User: What chemical problem does this site pose for a binder?

Advisor: The target, a nuclear transport factor 2 family protein from Nocardiaceae, offers aromatic and aliphatic side chains interspersed with charged ones. A binder has to cover the greasy surface without stranding those charges away from water or a partner. All structures and binding outcomes here are computed, and none are measured.

User: The target sequence is: MKSKRLSSEDMPGLEVRIRDIENRQRIVDLRSGFHHHLNSQDWHELAGLFSVSGVLDYGDFGFAQGRGEIYEYYSALIGKIVEFMPGASHAVLKNVPTAHKIELSADGSSAIGSCYFQEMVRFDDNNFVHLSMGRFFDKYVLVGDQWVFDSIELEHYWVVPKNEGWTADW

The starting 80-residue minibinder is: SEEEEAERFEEMARRVAEFIRKDENGELTEADEEEVEELYEDLKEFAAKLSPSNFGMFIALLKLGFRLSDFMELVKRRRR

Here is the predicted structure of the unmutated complex.
Amino acid sequence: MKSKRLSSEDMPGLEVRIRDIENRQRIVDLRSGFHHHLNSQDWHELAGLFSVSGVLDYGDFGFAQGRGEIYEYYSALIGKIVEFMPGASHAVLKNVPTAHKIELSADGSSAIGSCYFQEMVRFDDNNFVHLSMGRFFDKYVLVGDQWVFDSIELEHYWVVPKNEGWTADW
Amino acid sequence: SEEEEAERFEEMARRVAEFIRKDENGELTEADEEEVEELYEDLKEFAAKLSPSNFGMFIALLKLGFRLSDFMELVKRRRR
């Protein structure tokens, strides 16, 4: 029998540090997964990233609570956008996040975060594209062994025709 | 003109706000609900005639359309 060198009781600080690193990576994966599902229009998978009582609060762009309502919100999103674009019959939306910041709770069971995003919506095949920017503000919770969104809030800064550039103040 | 578009938008926004206020006060009628459906069609027709250069109005219309659509679904669910 080899002599005992280390035990989990001898290094409690190391275990907490590893837990926190792993939790941060899983939250990064969760946020990235949201954009993956959004950009692939996988609305069922996107809604599954939320807790059962999760909240989507996009202010003037809508509100949903629970996975069912979040699914309904996103499944209707492109249709609503197209309804108000003259002459458009369909659109493609791509949303890309940057500058993801995460603050874990002391006990590692919850977190808050934010990111910036850029979003492009192309209408039909005429190459007319809207470019927009804003931020997501997230609350995350650990449920079992899975990190999920407890809420997402939207702060929408501006949207412009891509070919005209950024003309709004922000 | 953008001035005429803004005036038309403000009129429609006031109508939306009035329907929501009526509902909150228990004053919404079946006739009002029919007018809400007509208002949604009016918003879409206004959007179709919008000057391409009035991009800010497009965004305002989109927000108003989301608000009215959510309201219409709320009202429909209560009648079932």

How do they meet?

Advisor: The binder's second helix lies against the target's E83 and F84, while its third runs across F61, L77, K80, H130 and V159. This design begins as the current lead, and each round changes whichever design holds that place.

User: Is the binder's S69W variant predicted to bind worse than the current lead?

Advisor: No, they're comparable, so the lead stays. On the third helix, S69 only grazes the target's K80, whereas tryptophan rests against it. The binder's A48 also gains the target's P86, but contacts with target H130, I81 and Y73 disappear, perhaps cancelling the gains.

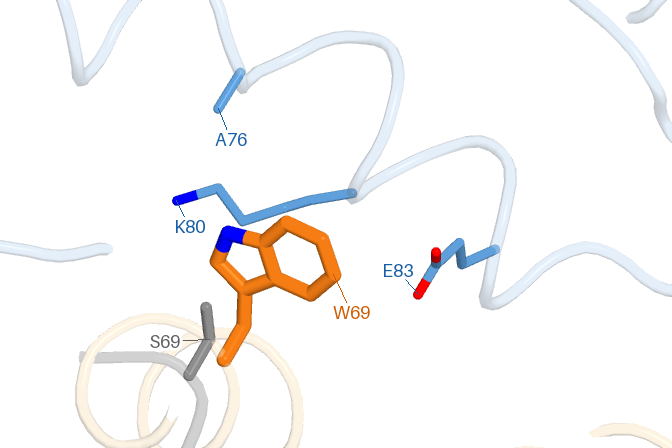
Close-up of S69W near target A76, K80 and E83, with the old side chain gray, the new one orange and target residues blue. In every panel, a dashed line is a polar contact in that particular model; the text goes by what most predictions agree on, which may be fewer bonds.

User: Is L43F+F66Y an upgrade?

Advisor: No, it's a predicted downgrade, with no reliable bound arrangement. In the lead, L43 touches the target's F84, and F66 nestles among its F61, Y73, L77 and K80. Extra bulk at 43 or a hydroxyl in the greasy surroundings of 66 could be responsible.

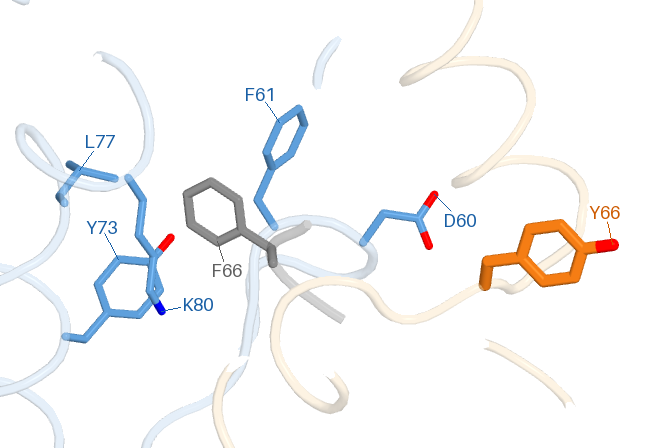
F66Y laid onto the earlier design's pose, near target F61, Y73, L77 and K80.

User: Does binding rise after A47P+I59V?

Advisor: No, it's predicted to fall, and the binder's placement becomes uncertain. A47 sits against the target's F84, and I59 against its V159. Proline may distort the second helix and valine shortens the reach from the third, but their effects can't be separated.

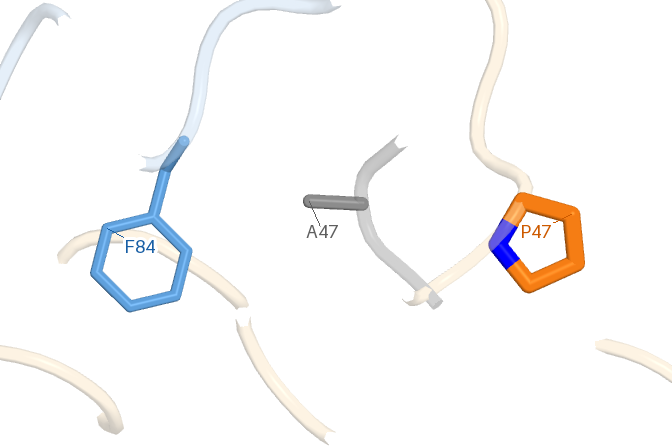
A47P laid onto the earlier design's pose, beside target F84.

User: Which should bind more tightly, L62A+K63I or the current lead?

Advisor: The lead, by prediction; the variant has no dependable pose. L62 contacts the target's F61, I81 and F84, while K63 lies along its F61 and forms a salt bridge with D60. The changes remove both nonpolar bulk and a complementary charge.

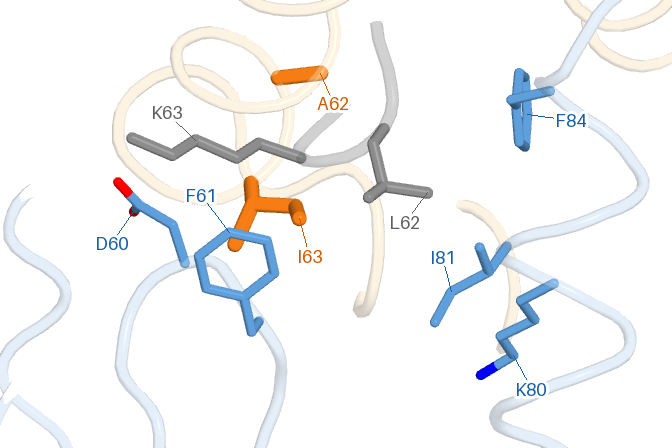
L62A+K63I laid onto the earlier design's pose, near target D60, F61, I81 and F84.

User: What does L62A alone do to affinity?

Advisor: It reduces predicted affinity, again leaving the pose unresolved. Alanine is probably too short to fill the space among the target's F61, I81 and F84. This change suffices for a loss, so the previous round says little about K63I.

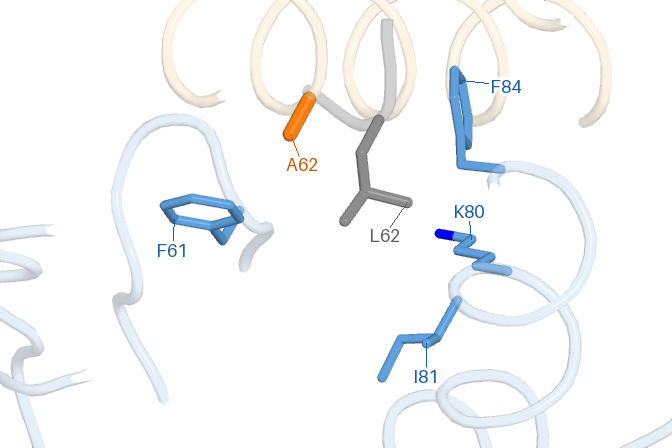
Close-up of L62A with target F61, I81 and F84.

User: What's the binding outcome of L43R?

Advisor: A predicted reduction, without a trustworthy complex. Leucine gives the target's F84 a compact nonpolar neighbor, and a long, charged arginine plausibly fits that spot poorly.

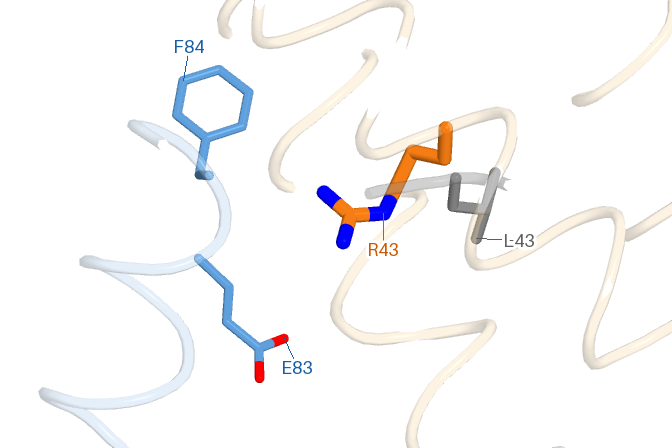
Close-up of L43R with target E83 and F84.

User: Is L62I+D70Y worse than the current lead?

Advisor: No, they're comparable in the predictions, and neither change is kept. Isoleucine only brushes the target's F61 and F84, and the binder's F66 loses target Y73. Meanwhile, tyrosine at 70 settles against the target's G62 and F63, which aspartate hardly reaches. That may offset the looser fit at 62.

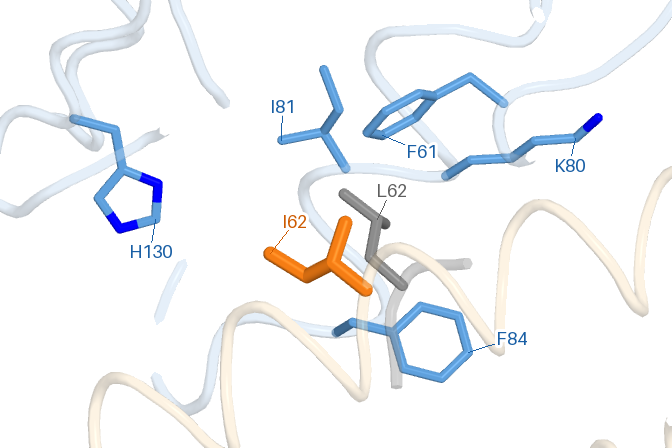
Close-up of L62I with target F61, I81 and F84.

User: Would K44Y+R77N be an upgrade?

Advisor: No, it's a computed downgrade, with no convincing docked position. K44 lies across the target's E83 and F84 and pairs with E83's charge; R77, on the third helix, skims its E69. Two positive charges vanish near acidic residues, though the tyrosine's bulk could also be the trouble.

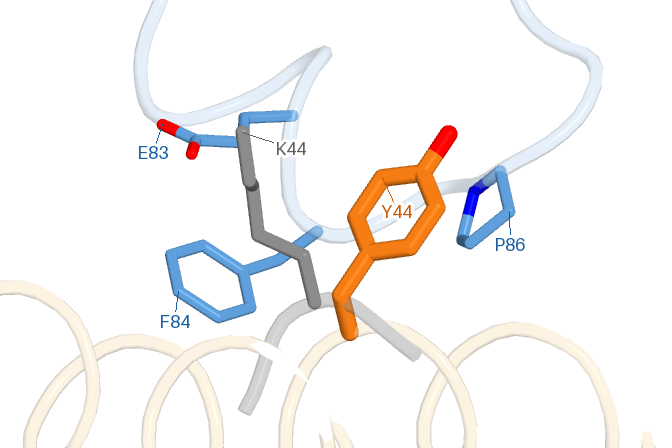
Close-up of K44Y with target E83, F84 and P86.

User: Does binding rise after D70R?

Advisor: Yes, it's predicted to rise, and this becomes the current lead. Aspartate makes only glancing contact with the target's G62, F63 and K80. Arginine rests on F63, hydrogen-bonds to its backbone and forms a salt bridge with target E69. Its length and positive charge appear to suit this acidic edge.

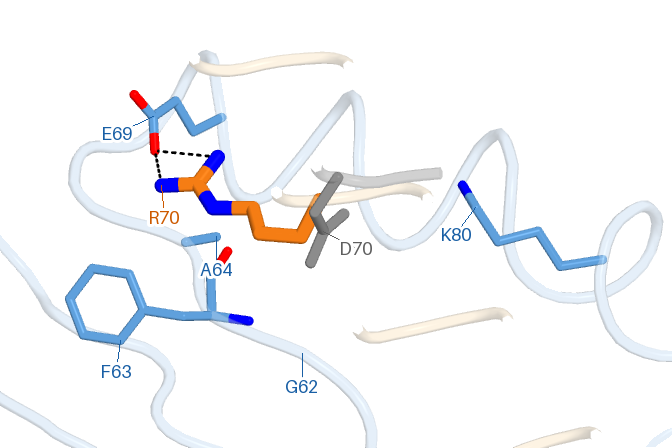
Close-up of D70R with target G62, F63, E69 and K80.

User: Which binds more tightly, K44V or the current lead?

Advisor: Neither; the predictions look equivalent, so lysine stays. Valine gives up the salt bridge but still touches the target's E83 and F84, suggesting that this charge pair is dispensable.

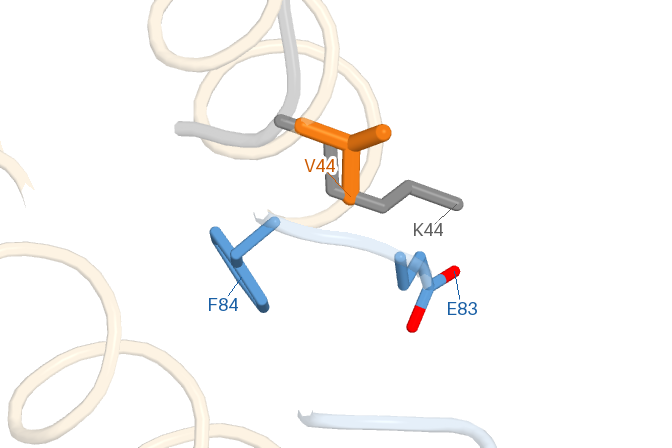
Close-up of K44V with target E83 and F84.

User: What does K63L+R77L do to affinity?

Advisor: It lowers predicted affinity, and no clear binding mode emerges. In this lead, K63 lies against the target's D60 and F61, and R77 forms salt bridges with its E69 and E72. Leucines cannot complement those acids, a likely cost, although neither change is isolated.

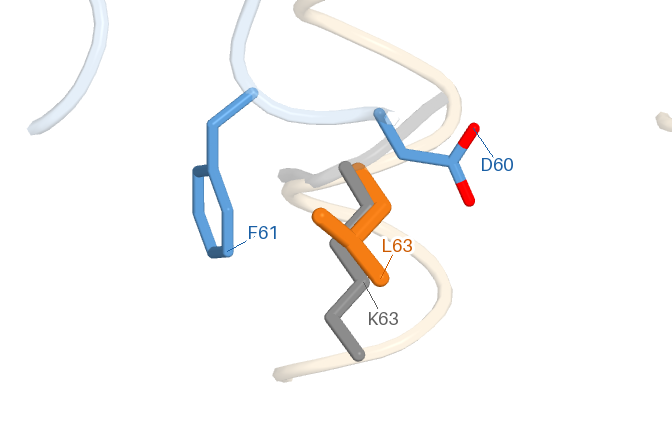
Close-up of K63L with target D60 and F61.

User: What's the outcome of A48N+I59L?

Advisor: A large predicted improvement, and both changes enter the lead. On the second helix, A48 scarcely meets the target's P86, whereas asparagine hydrogen-bonds to the backbone of its E83. Leucine at 59 keeps target V159 and adds F61, perhaps because it branches farther out than isoleucine. Either change or both could account for the gain.

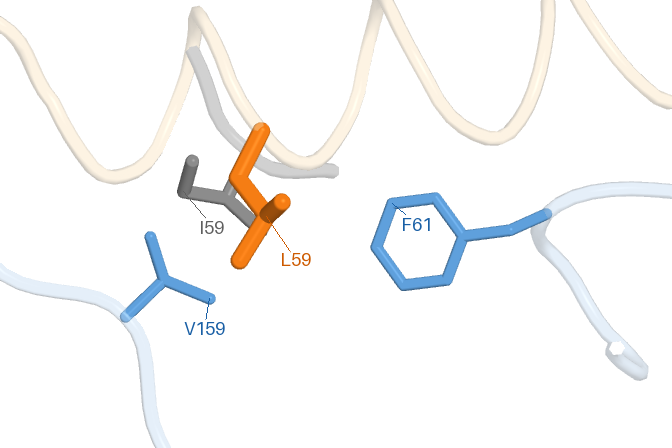
Close-up of I59L with target F61 and V159.

User: Is N48T+S53G worse than the current lead?

Advisor: Yes, far worse by prediction. Threonine loses the hydrogen bond to the target's E83 backbone and just grazes P86. In the binder's loop, glycine drops serine's faint contact with target E164. The missing bond is a plausible cause, though a floppier loop could contribute.

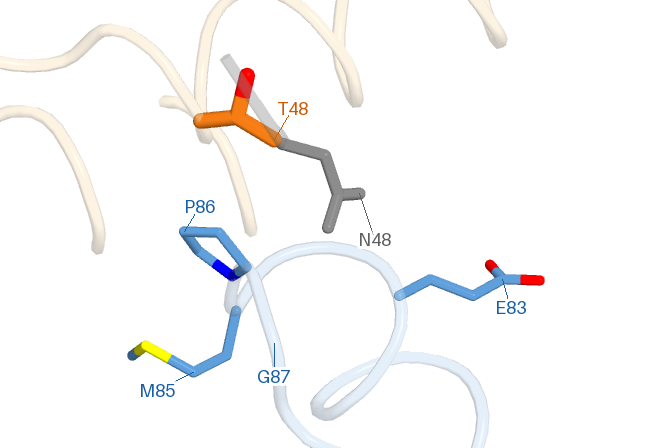
Close-up of N48T with target E83, M85, P86 and G87.

User: Is A47G+F58M an upgrade?

Advisor: No, it's a large predicted downgrade. Glycine retains little of alanine's contact with the target's F84. Methionine at 58, on the third helix, keeps target M85 and H130 but loses F84. The binder's L43 also leaves F84, and N48's hydrogen bond disappears. The enclosure around that ring seems to come apart.

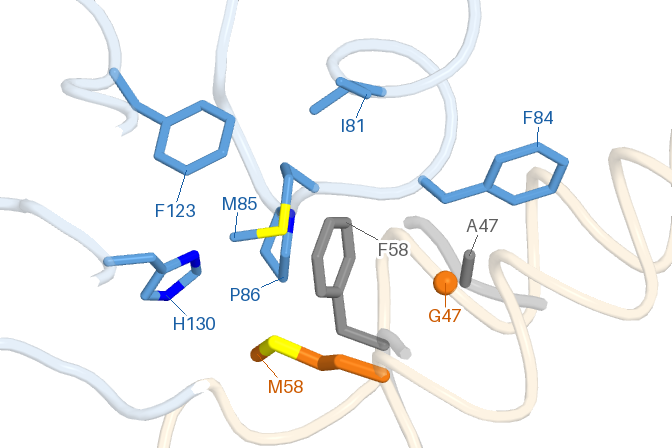
Close-up of A47G+F58M with target F84, M85, P86 and H130.

User: Does binding rise after A47S?

Advisor: No, it falls sharply in the prediction. Serine still touches the target's F84 and even hydrogen-bonds to its backbone. However, the binder's N48 loses its bond to target E83, and F55 trades target H130 and V159 for E164. Accommodating the hydroxyl may shift the binder at the expense of better contacts.

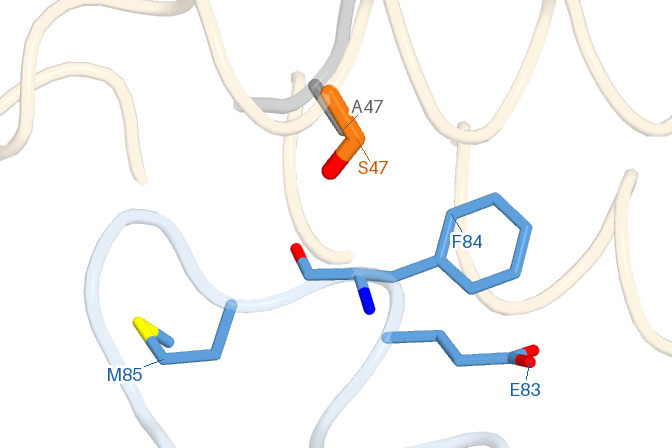
Close-up of A47S with target E83, F84 and M85.

User: Which binds more tightly, S69D+F71L or the current lead?

Advisor: The variant is predicted to, and it takes the lead. In the previous lead, S69 hydrogen-bonds to the target's K80; aspartate makes that a salt bridge, although the binder's R77 loses its pairing with target E72. Neither residue at 71 has a lasting target contact. The new charge pair is the more visible explanation, but an indirect effect of F71L remains possible.

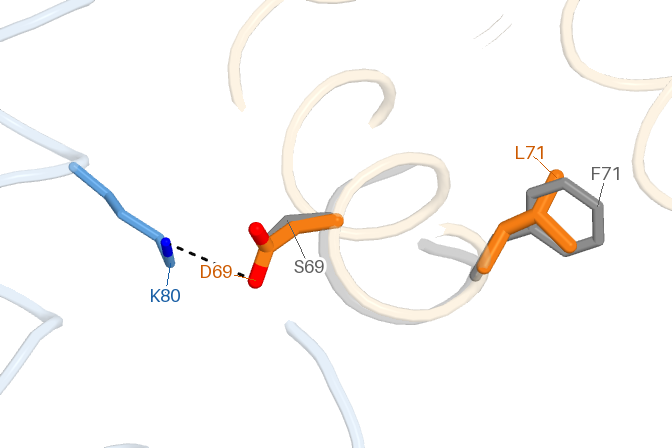
Close-up of S69D+F71L with target K80.

User: Which design is best overall?

Advisor: The one carrying A48N+I59L+S69D+D70R+F71L, with a confidently modelled interface and far better predicted binding than the start: SEEEEAERFEEMARRVAEFIRKDENGELTEADEEEVEELYEDLKEFANKLSPSNFGMFLALLKLGFRLDRLMELVKRRRR

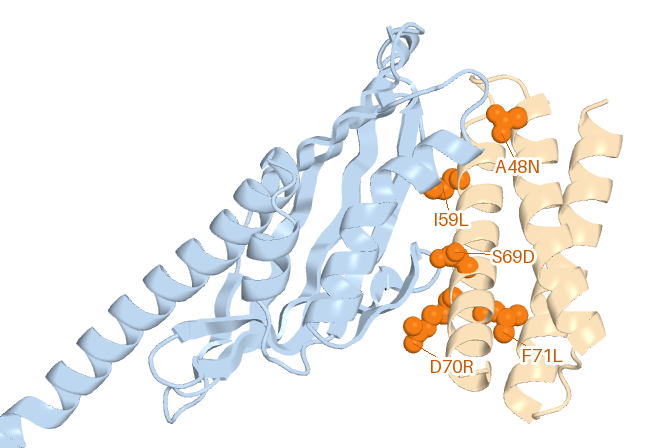
The whole final complex, with the target pale blue, the binder pale orange and side chains that differ from the start as orange spheres.

User: So what does this target want from a binder?

Advisor: The predictions favor a close nonpolar fit around the target's F84, supplied by binder L43, A47, F58 and L62. Binder F55, L59 and F66 extend that surface over target H130, V159, F61 and L77, though the individual contributions of these residues are untested.

Around this core, they favor well-placed polar partners: arginine at 70 for target E69 and, on evidence from paired changes, asparagine at 48 for the E83 backbone and aspartate at 69 for K80. The lead also keeps K63 and R77 beside target acids, while 44 tolerates valine.

They argue against shrinking 62 to alanine, putting arginine at 43 or replacing the alanine at 47, where even serine is costly. A new contact appears to help only when the surrounding fit survives.